# An antibody Fv against a halobacterial acyl-CoA thioesterase

The target is an acyl-CoA thioesterase from Halobacteria, possibly one domain of the full protein. Its site joins helical Tyr14 and His15 to two loop segments, Leu17–His22 and Glu67–Asp69.

Target sequence: MSDYSFTHDVEVRYHDLDPMGHVNNAVYASYFEQARIAYFEEVLDVPVDEIESVLANLEIDFRRPVEMDHDVTVALRVPELGETSIPMEYEVRADGAVAATGETVQVAVDGETKSSRPIPDSWREQIRTFEGL

Starting Fv: VH: QVQLQESGPGLVAPSQSLSITCTVSGFSRKFYIDNWVRQPPGKGLEWLGMIWSDGSIYYNSALKSRLSISKDNSKSQVFLKMNSLHTDDTARYYCARMASAQKHYWGQGTTLTVSS VL: DIVLTQSPASLSASVGETVTITCRASGNADDYLAWYQQKQGKSPQLLVYYASDLADGVPSRFSGSGSGTQYSLKINSLQPEDFGSYYCQHLDYYSWTFGGGTKLEIK

In silico complex, binder last:
């Protein structure tokens, strides 16, 4: 298995499925987002409405189909920190097996100007502590 | 092993109603879509309708006014009702369950003959 | 509702030949297309799903291809057990649609 310290359980809903009963490829991005929101809340103590960042990049690699009957979890880690950017890595697991992997880059922004800004010192400290950076 | 078995009346007179039961055994998944499909002698497959595991029901629009699909989860049964039978309704009737893109299960079918 | 036009309606071939069956959709099927084999007196059995993915246990001499409105099933090096009828199928959230079928017979 992987060396991820953070996992988040995801409920597969009927609306997530394609006509053949597999999770739509586009839905995996929302599973990443669920895990990311949970990471901010649980690791950084930042409520969802106070997360001032934008998604700058998204990559997904599909390995196995995900079905409604699977127990689905998303593992998330932050492997490094930039000055303004927070790269994140993901594993979507179905019954413990890796079904998809992914990467995102979040960029910290000023809530008023929407310009990029340095990662807040509190976020940086909490991420470094949790991820062992 | 998943098994689907259709049971029905075999022979029915025109203008009467049909009831067919599909009994499912060996199935333990929560997501599935059950479908009814018929095949007249020597002809192709015709989809009649479906019921999703959440209870949503959809019908072939050409036959909708005569069809009713329902299920009884406690008995693992799915039902097809068809009213106002014609001789053209003579066919082998199948139930089929789709659990995923690659997991499709079909019954052996039951023959309905509509004849006076 | 998408209409599937399957061709040819019947086909004669010898063991060892390669055959192709086509299925044209009246609108974009979004690769939600399957192929079934039905031997005489038997229930249909899934061969291909998502237009090109082989179902478990299906020999590699079968292959599906296509996208949009044009789809094909190819059978390389026909075996005696391959003779029978073949159907394409479109799967939508609210309906299934079958092609008219192709009967593959021994020449």
């Amino acid at each position: 298995m992987s060396d991820y310290s953070f996992t988040h359980d995801v409920e597969v809903r009927y609306h997530d499925l394609d006509p053949m009963g597999h999770v739509n490829n586009a839905v995996y991005a929302s599973y990443f987002e669920q895990a990311r929101i949970a990471y901010f809340e649980e690791v950084l103590d930042v409520p969802v409405d106070e997360i001032e960042s934008v998604l700058a990049n998204l990559e997904i690699d599909f390995r196995r189909p995900v079905e409604m009957d699977h127990d689905v979890t998303v593992a998330l880690r932050v492997p490094e920190l930039g000055e303004t950017s927070i790269p994140m890595e993901y594993e979507v697991r179905a019954d413990g097996a890796v079904a998809a992997t992914g990467e995102t880059v979040q960029v910290a922004v000023d809530g008023e100007t929407k310009s990029s800004r340095p990662i807040p010192d509190s976020w940086r400290e909490q991420i470094r502590t949790f991820e062992g950076l | 092993q998943v098994q689907l078995q259709e049971s029905g009346p075999g022979l029915v007179a025109p203008s009467q109603s049909l009831s067919i039961t599909c009994t499912v055994s060996g199935f333990s998944r929560k997501f599935y879509i059950d479908n009814w499909v018929r095949q007249p002698p020597g002809k192709g497959l015709e989809w009649l309708g479906m019921i999703w595991s959440d209870g949503s029901i959809y019908y072939n629009s050409a036959l909708k006014s005569r069809l009713s699909i329902s299920k009884d989860n406690s008995k693992s049964q799915v039902f097809l009702k068809m009213n106002s039978l014609h001789t053209d309704d003579t066919a082998r009737y199948y139930c089929a369950r789709m659990a995923s893109a690659q997991k499709h299960y079909w019954g052996q079918g039951t023959t309905l003959t509509v004849s006076s | 509702d998408i209409v599937l036009t399957q061709s040819p309606a019947s086909l004669s071939a010898s063991v060892g030949e390669t055959v192709t069956i086509t299925c044209r959709a009246s609108g974009n099927a979004d690769d939600y297309l399957a192929w079934y084999q039905q031997k005489q007196g038997k229930s249909p059995q899934l061969l291909v799903y998502y237009a090109s993915d082989l179902a478990d246990g299906v020999p590699s001499r079968f292959s599906g291809s296509g996208s949009g409105t044009q789809y094909s099933l190819k059978i390389n090096s026909l075996q005696p057990e391959d003779f029978g009828s073949y159907y394409c199928q479109h799967l939508d959230y609210y309906s299934w649609t079958f092609g008219g079928g192709t009967k593959l017979e021994i020449k």

Residues are numbered sequentially along each chain, not by an antibody convention. Every structure here, and every gain, loss or tie, is a computational estimate rather than a measurement. Each mutant is made from, and compared with, the best design so far, called the parent sequence.

## The heavy-chain loops and light-chain CDR3

The first mutant combines heavy-chain Phe31→Arg/Ala101→Phe with light-chain Asp92→Met. Phe31 nestles among target Tyr14, Leu17, Gly21 and Met68, Ala101 lies against and hydrogen-bonds to target Met20 and His22, and Asp92 grazes target Pro19. Predicted binding is greatly reduced. No reliable pose emerges, but a charge in a largely nonpolar niche and a ring in alanine's place are both plausible causes.

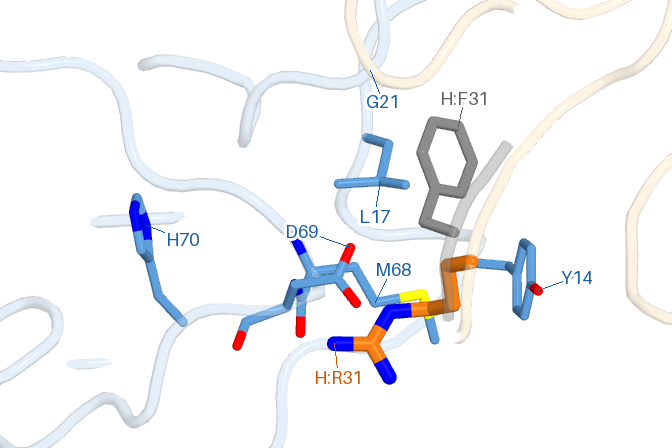
Heavy-chain Phe31→Arg laid onto the parent pose near target Tyr14, Leu17, Gly21 and Met68, with the old side chain gray, the new one orange and the target blue. Dashes in these pictures mark polar contacts in a single prediction; some don't hold up in repeat predictions, and the text doesn't count them.

In light-chain Tyr93→Ile/Tyr94→Asp, Tyr93 starts out against target Asp18 and Pro19, hydrogen-bonded to the target Leu17 backbone, while Tyr94 has no stable contact. This mutant is a better predicted binder and becomes the parent sequence. Ile93 keeps the packing without the hydrogen bond, Asp94 stays clear, and heavy-chain Ser100 eases off target Glu67. Nonpolar contact may suffice at 93, although neither replacement is tested alone.

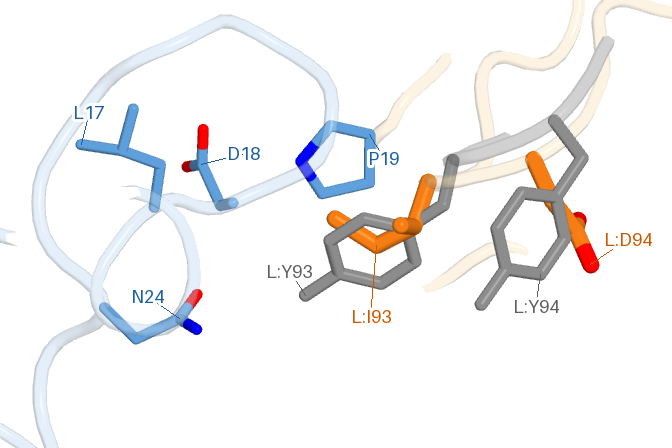
Light-chain Tyr93→Ile/Tyr94→Asp beside target Leu17, Asp18 and Pro19.

Heavy-chain Ser53→Gly/Ser100→Ala removes one serine that hydrogen-bonds to target Tyr14 and another that brushes target Met20, His22 and Glu67. The modelled interaction gets stronger, and both replacements are carried forward. The new residues make only faint contact, but the heavy-chain Lys30 and Tyr32 backbones now hydrogen-bond to target Tyr14, and light-chain Tyr32 bonds to target Asp18. Smaller residues may let neighbouring loops settle closer.

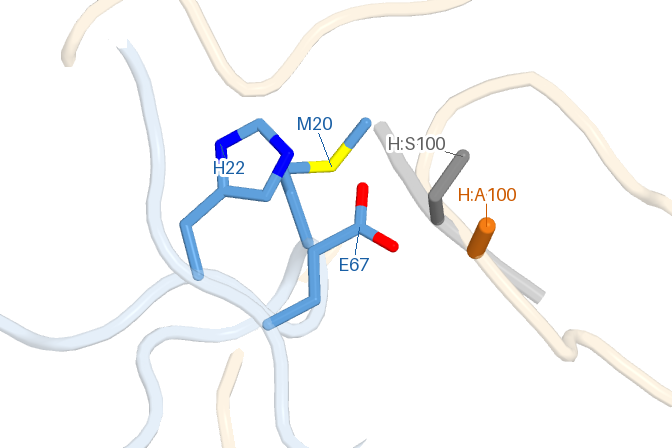
Heavy-chain Ser100→Ala near target Met20, His22 and Glu67.

Heavy-chain Ile33→Val/Ala100→Ser alters residues that skim target Pro19 and Met20, respectively. Predicted binding is essentially unchanged, so the parent sequence stays. Val33 loses its faint contact, while Ser100 keeps its own. Since serine returns without evident cost, the previous gain may owe more to Gly53.

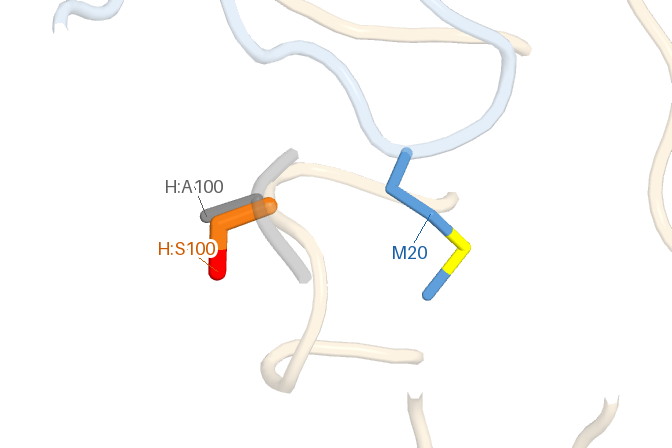
Heavy-chain Ala100→Ser beside target Met20.

## Around target Tyr14 and Glu67–Asp69

Heavy-chain Lys30→Tyr comes with light-chain Tyr49→Leu/Ile93→Phe. Lys30 rests on target Met68 and Asp69, with backbone hydrogen bonds to target Tyr14 and Asp69. Framework residue Tyr49 grazes target Met20, and Ile93 covers target Asp18 and Pro19. The mutant scores far below the parent sequence.

Leu49 now presses on target Met20 and Phe93 retains its contacts, but Tyr30 loses the Tyr14 bond and the packing against Asp69. The hydrogen bonds gained by both Tyr32 residues vanish, and heavy-chain Ala101 shifts from target Met20 to His22. A disturbed fit, plus the loss of a positive charge near an acidic loop, could explain the drop.

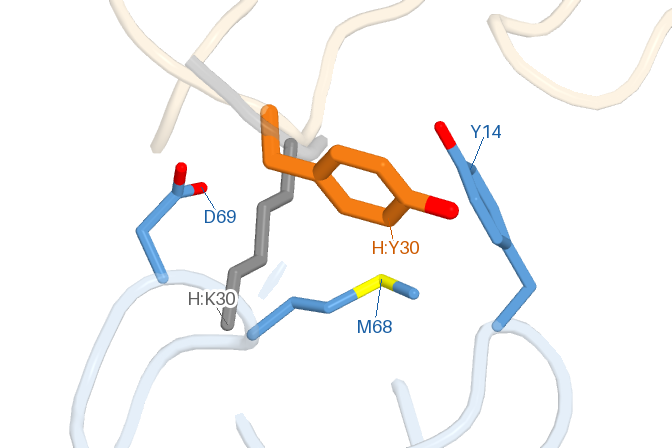
Heavy-chain Lys30→Tyr near target Tyr14, Met68 and Asp69.

Heavy-chain Tyr32→Val/Gly53→Val changes two neighbours of target Tyr14: Tyr32 bonds to it through the backbone, and Gly53 just reaches it. The result is expected to be a much weaker binder. Its placement is uncertain, though branched valines could crowd Tyr14 or distort these loops.

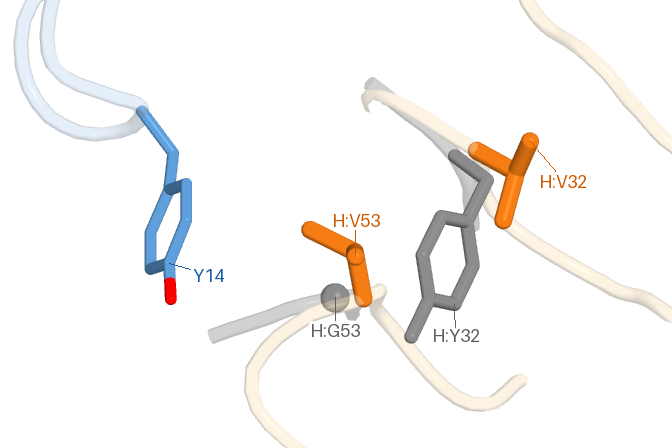
Heavy-chain Tyr32→Val/Gly53→Val around target Tyr14.

Next is heavy-chain Arg29→Asp/Trp52→Ile. Arg29 forms salt bridges with target Glu67 and Asp69, and Trp52 leans on target Tyr14. Predicted binding falls sharply, and the complex cannot be modelled with confidence. Aspartate would face acidic partners, and isoleucine offers less surface than tryptophan, so either could be responsible.

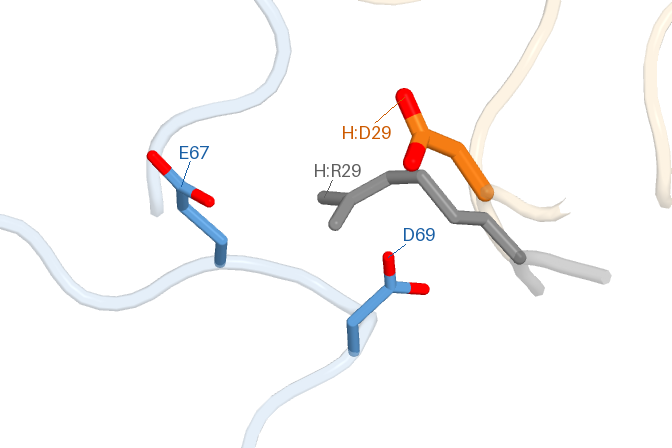
Heavy-chain Arg29→Asp beside target Glu67 and Asp69.

Heavy-chain Asp54→Ile/Ala100→Leu is paired with light-chain Asp92→Leu. Asp54 sits against target Tyr14, while Ala100 and Asp92 lightly touch target Met20 and Pro19, respectively. This is a far poorer predicted binder, with no dependable pose. Leucine may be too large at 100, but the lost aspartates could matter as much.

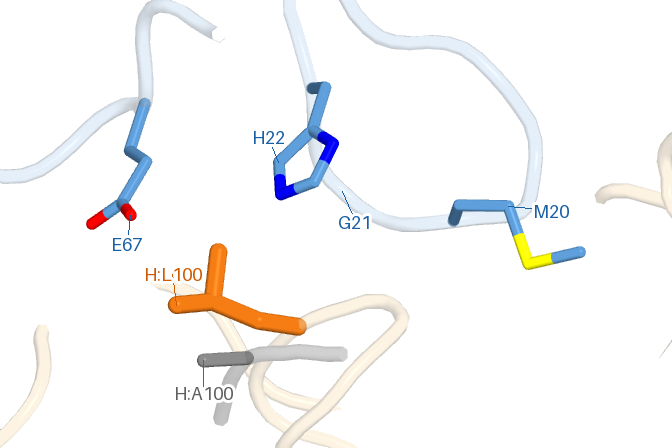
Heavy-chain Ala100→Leu near target Met20, Gly21, His22 and Glu67.

Heavy-chain Tyr32→Ala with light-chain Tyr49→Phe revisits the backbone bond to target Tyr14 and the glancing contact with target Met20. The mutant scores level with the parent sequence and is not adopted. Ala32 preserves the bond, and Phe49 lies more closely against Met20. The ring at heavy-chain 32 thus seems dispensable, which points to Val53, or valine's branching at 32, in the earlier double-valine mutant.

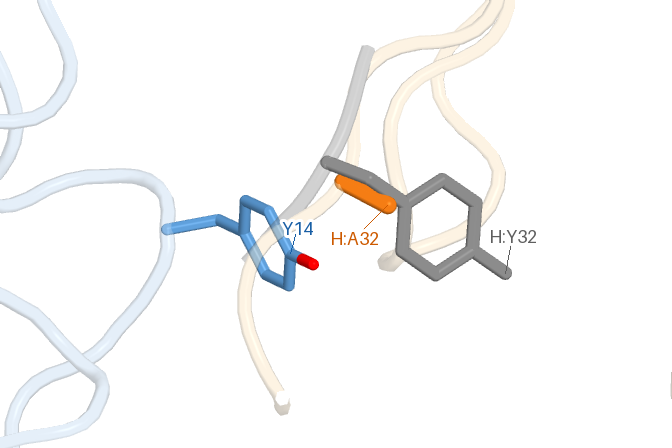
Heavy-chain Tyr32→Ala beside target Tyr14.

Heavy-chain Arg29→His/Ile33→Tyr replaces the arginine bridging target Glu67 and Asp69 and the isoleucine skimming target Pro19. The modelled interaction gets weaker. Tyr33 gains a hydrogen bond to the Pro19 backbone, but His29, shorter and mostly neutral, hardly reaches Asp69. The lost salt bridges probably outweigh the new bond.

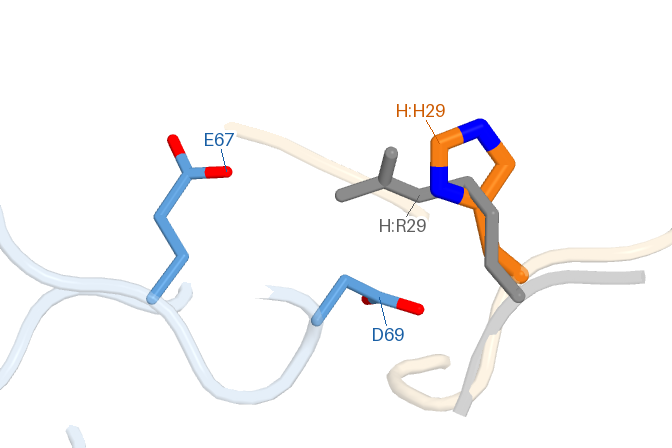
Heavy-chain Arg29→His near target Glu67 and Asp69.

Heavy-chain Asp54→Gln/Ala100→Phe and light-chain Asp92→Asn return to the residues touching target Tyr14, Met20 and Pro19, respectively. Predicted binding is heavily reduced, and the pose is unresolved. Polar substitutes for the aspartates do not rescue this combination, consistent with crowding at 100 or a need for either carboxylate.

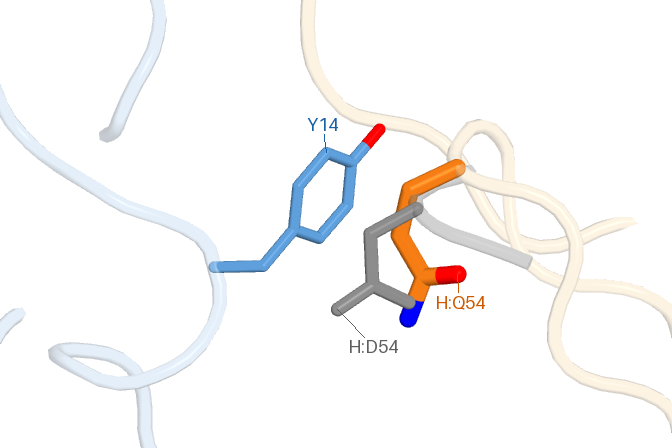
Heavy-chain Asp54→Gln beside target Tyr14.

## Around target Pro19 and Met20

Heavy-chain Gln102→Glu joins light-chain Tyr49→Asn/Trp96→Arg. Neither Gln102 nor Trp96 contacts the target consistently, and Tyr49 brushes target Met20. Predicted binding is improved, and this mutant becomes the parent sequence.

Arg96 hydrogen-bonds to the target Pro19 backbone, a possible source of the gain, while Asn49 stays at the edge of Met20. However, Glu102 brings a like charge near target Glu67, heavy-chain Ala101 loses its backbone bond to target Met20, and light-chain Leu91 no longer rests against that residue. The contacts explain this result only partly.

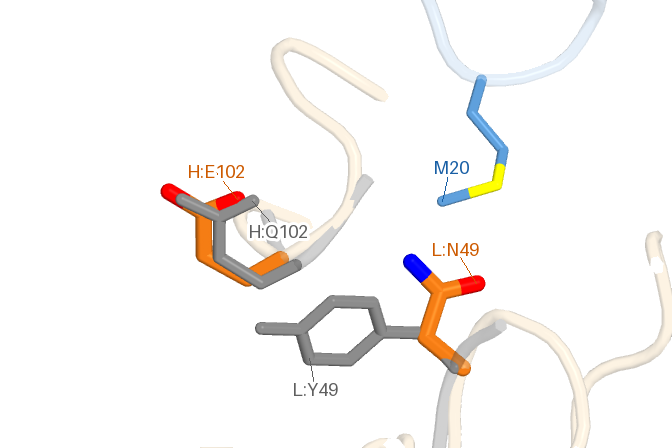
Light-chain Tyr49→Asn and heavy-chain Gln102→Glu, shown with target Met20.

Heavy-chain Asp54→Glu with light-chain Ile93→Val lengthens a residue against target Tyr14 and shortens one against target Asp18 and Pro19. The mutant scores below the parent sequence. Glu54 still meets Tyr14, whereas Val93 reaches only Pro19. The missing Asp18 contact is a likely cost, though glutamate may contribute.

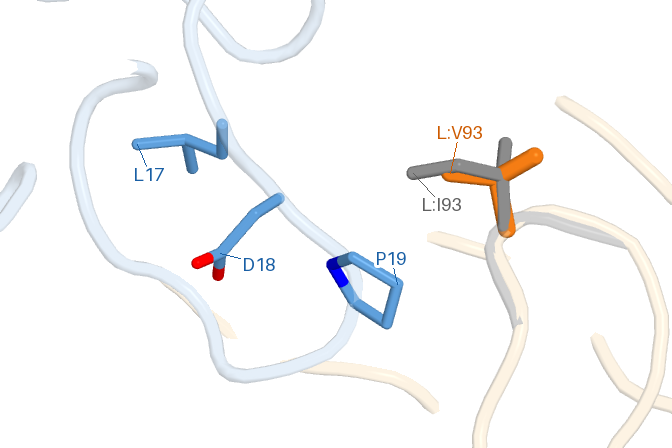
Light-chain Ile93→Val near target Leu17, Asp18 and Pro19.

Heavy-chain Trp52→Met/Ala101→Lys changes residues lying against target Tyr14 and Met20, respectively. The modelled interaction gets much weaker. Met52 still touches Tyr14, and the heavy-chain Gly53 backbone gains a bond to it, but Lys101 finds no lasting partner and heavy-chain Lys30 leaves target Met68. Position 101 may lack room for a long side chain, and methionine may be a poor substitute for tryptophan's broad ring.

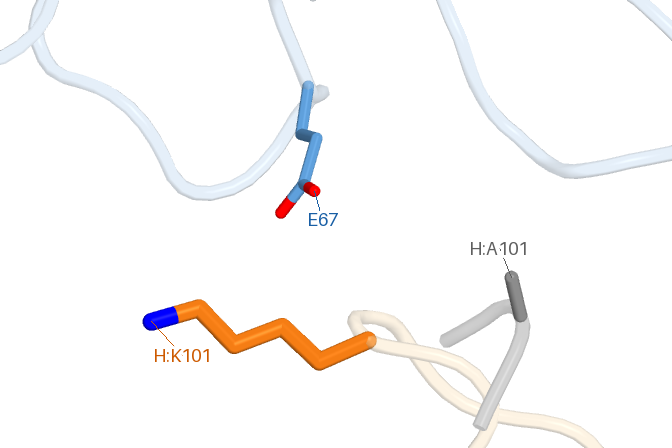
Heavy-chain Ala101→Lys near target Glu67, with the parent binder laid onto the mutant's pose.

## What this target wants from a binder

The best design carries heavy-chain Ser53→Gly/Ser100→Ala/Gln102→Glu and light-chain Tyr49→Asn/Tyr93→Ile/Tyr94→Asp/Trp96→Arg. It is a far better predicted binder than the starting Fv, with a confidently modelled interface.

Final Fv: VH: QVQLQESGPGLVAPSQSLSITCTVSGFSRKFYIDNWVRQPPGKGLEWLGMIWGDGSIYYNSALKSRLSISKDNSKSQVFLKMNSLHTDDTARYYCARMAAAEKHYWGQGTTLTVSS VL: DIVLTQSPASLSASVGETVTITCRASGNADDYLAWYQQKQGKSPQLLVNYASDLADGVPSRFSGSGSGTQYSLKINSLQPEDFGSYYCQHLDIDSRTFGGGTKLEIK

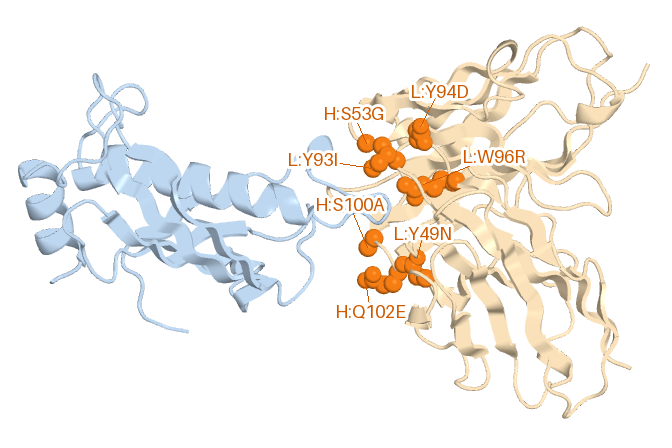
The final complex, with the target pale blue, the binder pale orange and side chains that differ from the start as orange spheres.

Because replacements always came in groups, single-position preferences are inferences. At target Glu67–Asp69, the predictions favor long, positive side chains, as in heavy-chain Arg29 and Lys30. Around target Tyr14, they favor the rings of heavy-chain Phe31 and Trp52, glycine at 53, aspartate at 54, and backbone hydrogen bonds from 30 and 32.

Target Met20 is held by heavy-chain Met98 and Ala101 and light-chain Tyr32 and Tyr50, with small residues preferred at heavy-chain 100 and 101. At target Asp18 and Pro19, the predictions favor light-chain Ile93 for nonpolar contact, alongside light-chain Tyr32 and Arg96 for hydrogen bonds.

The predictions disfavor removing the positive charge at heavy-chain 29, replacing the rings at heavy-chain 31 or 52, and adding bulk at heavy-chain 53, 100 or 101. Light-chain Asp92 also merits caution, since every mutant that replaces it is expected to bind much more weakly.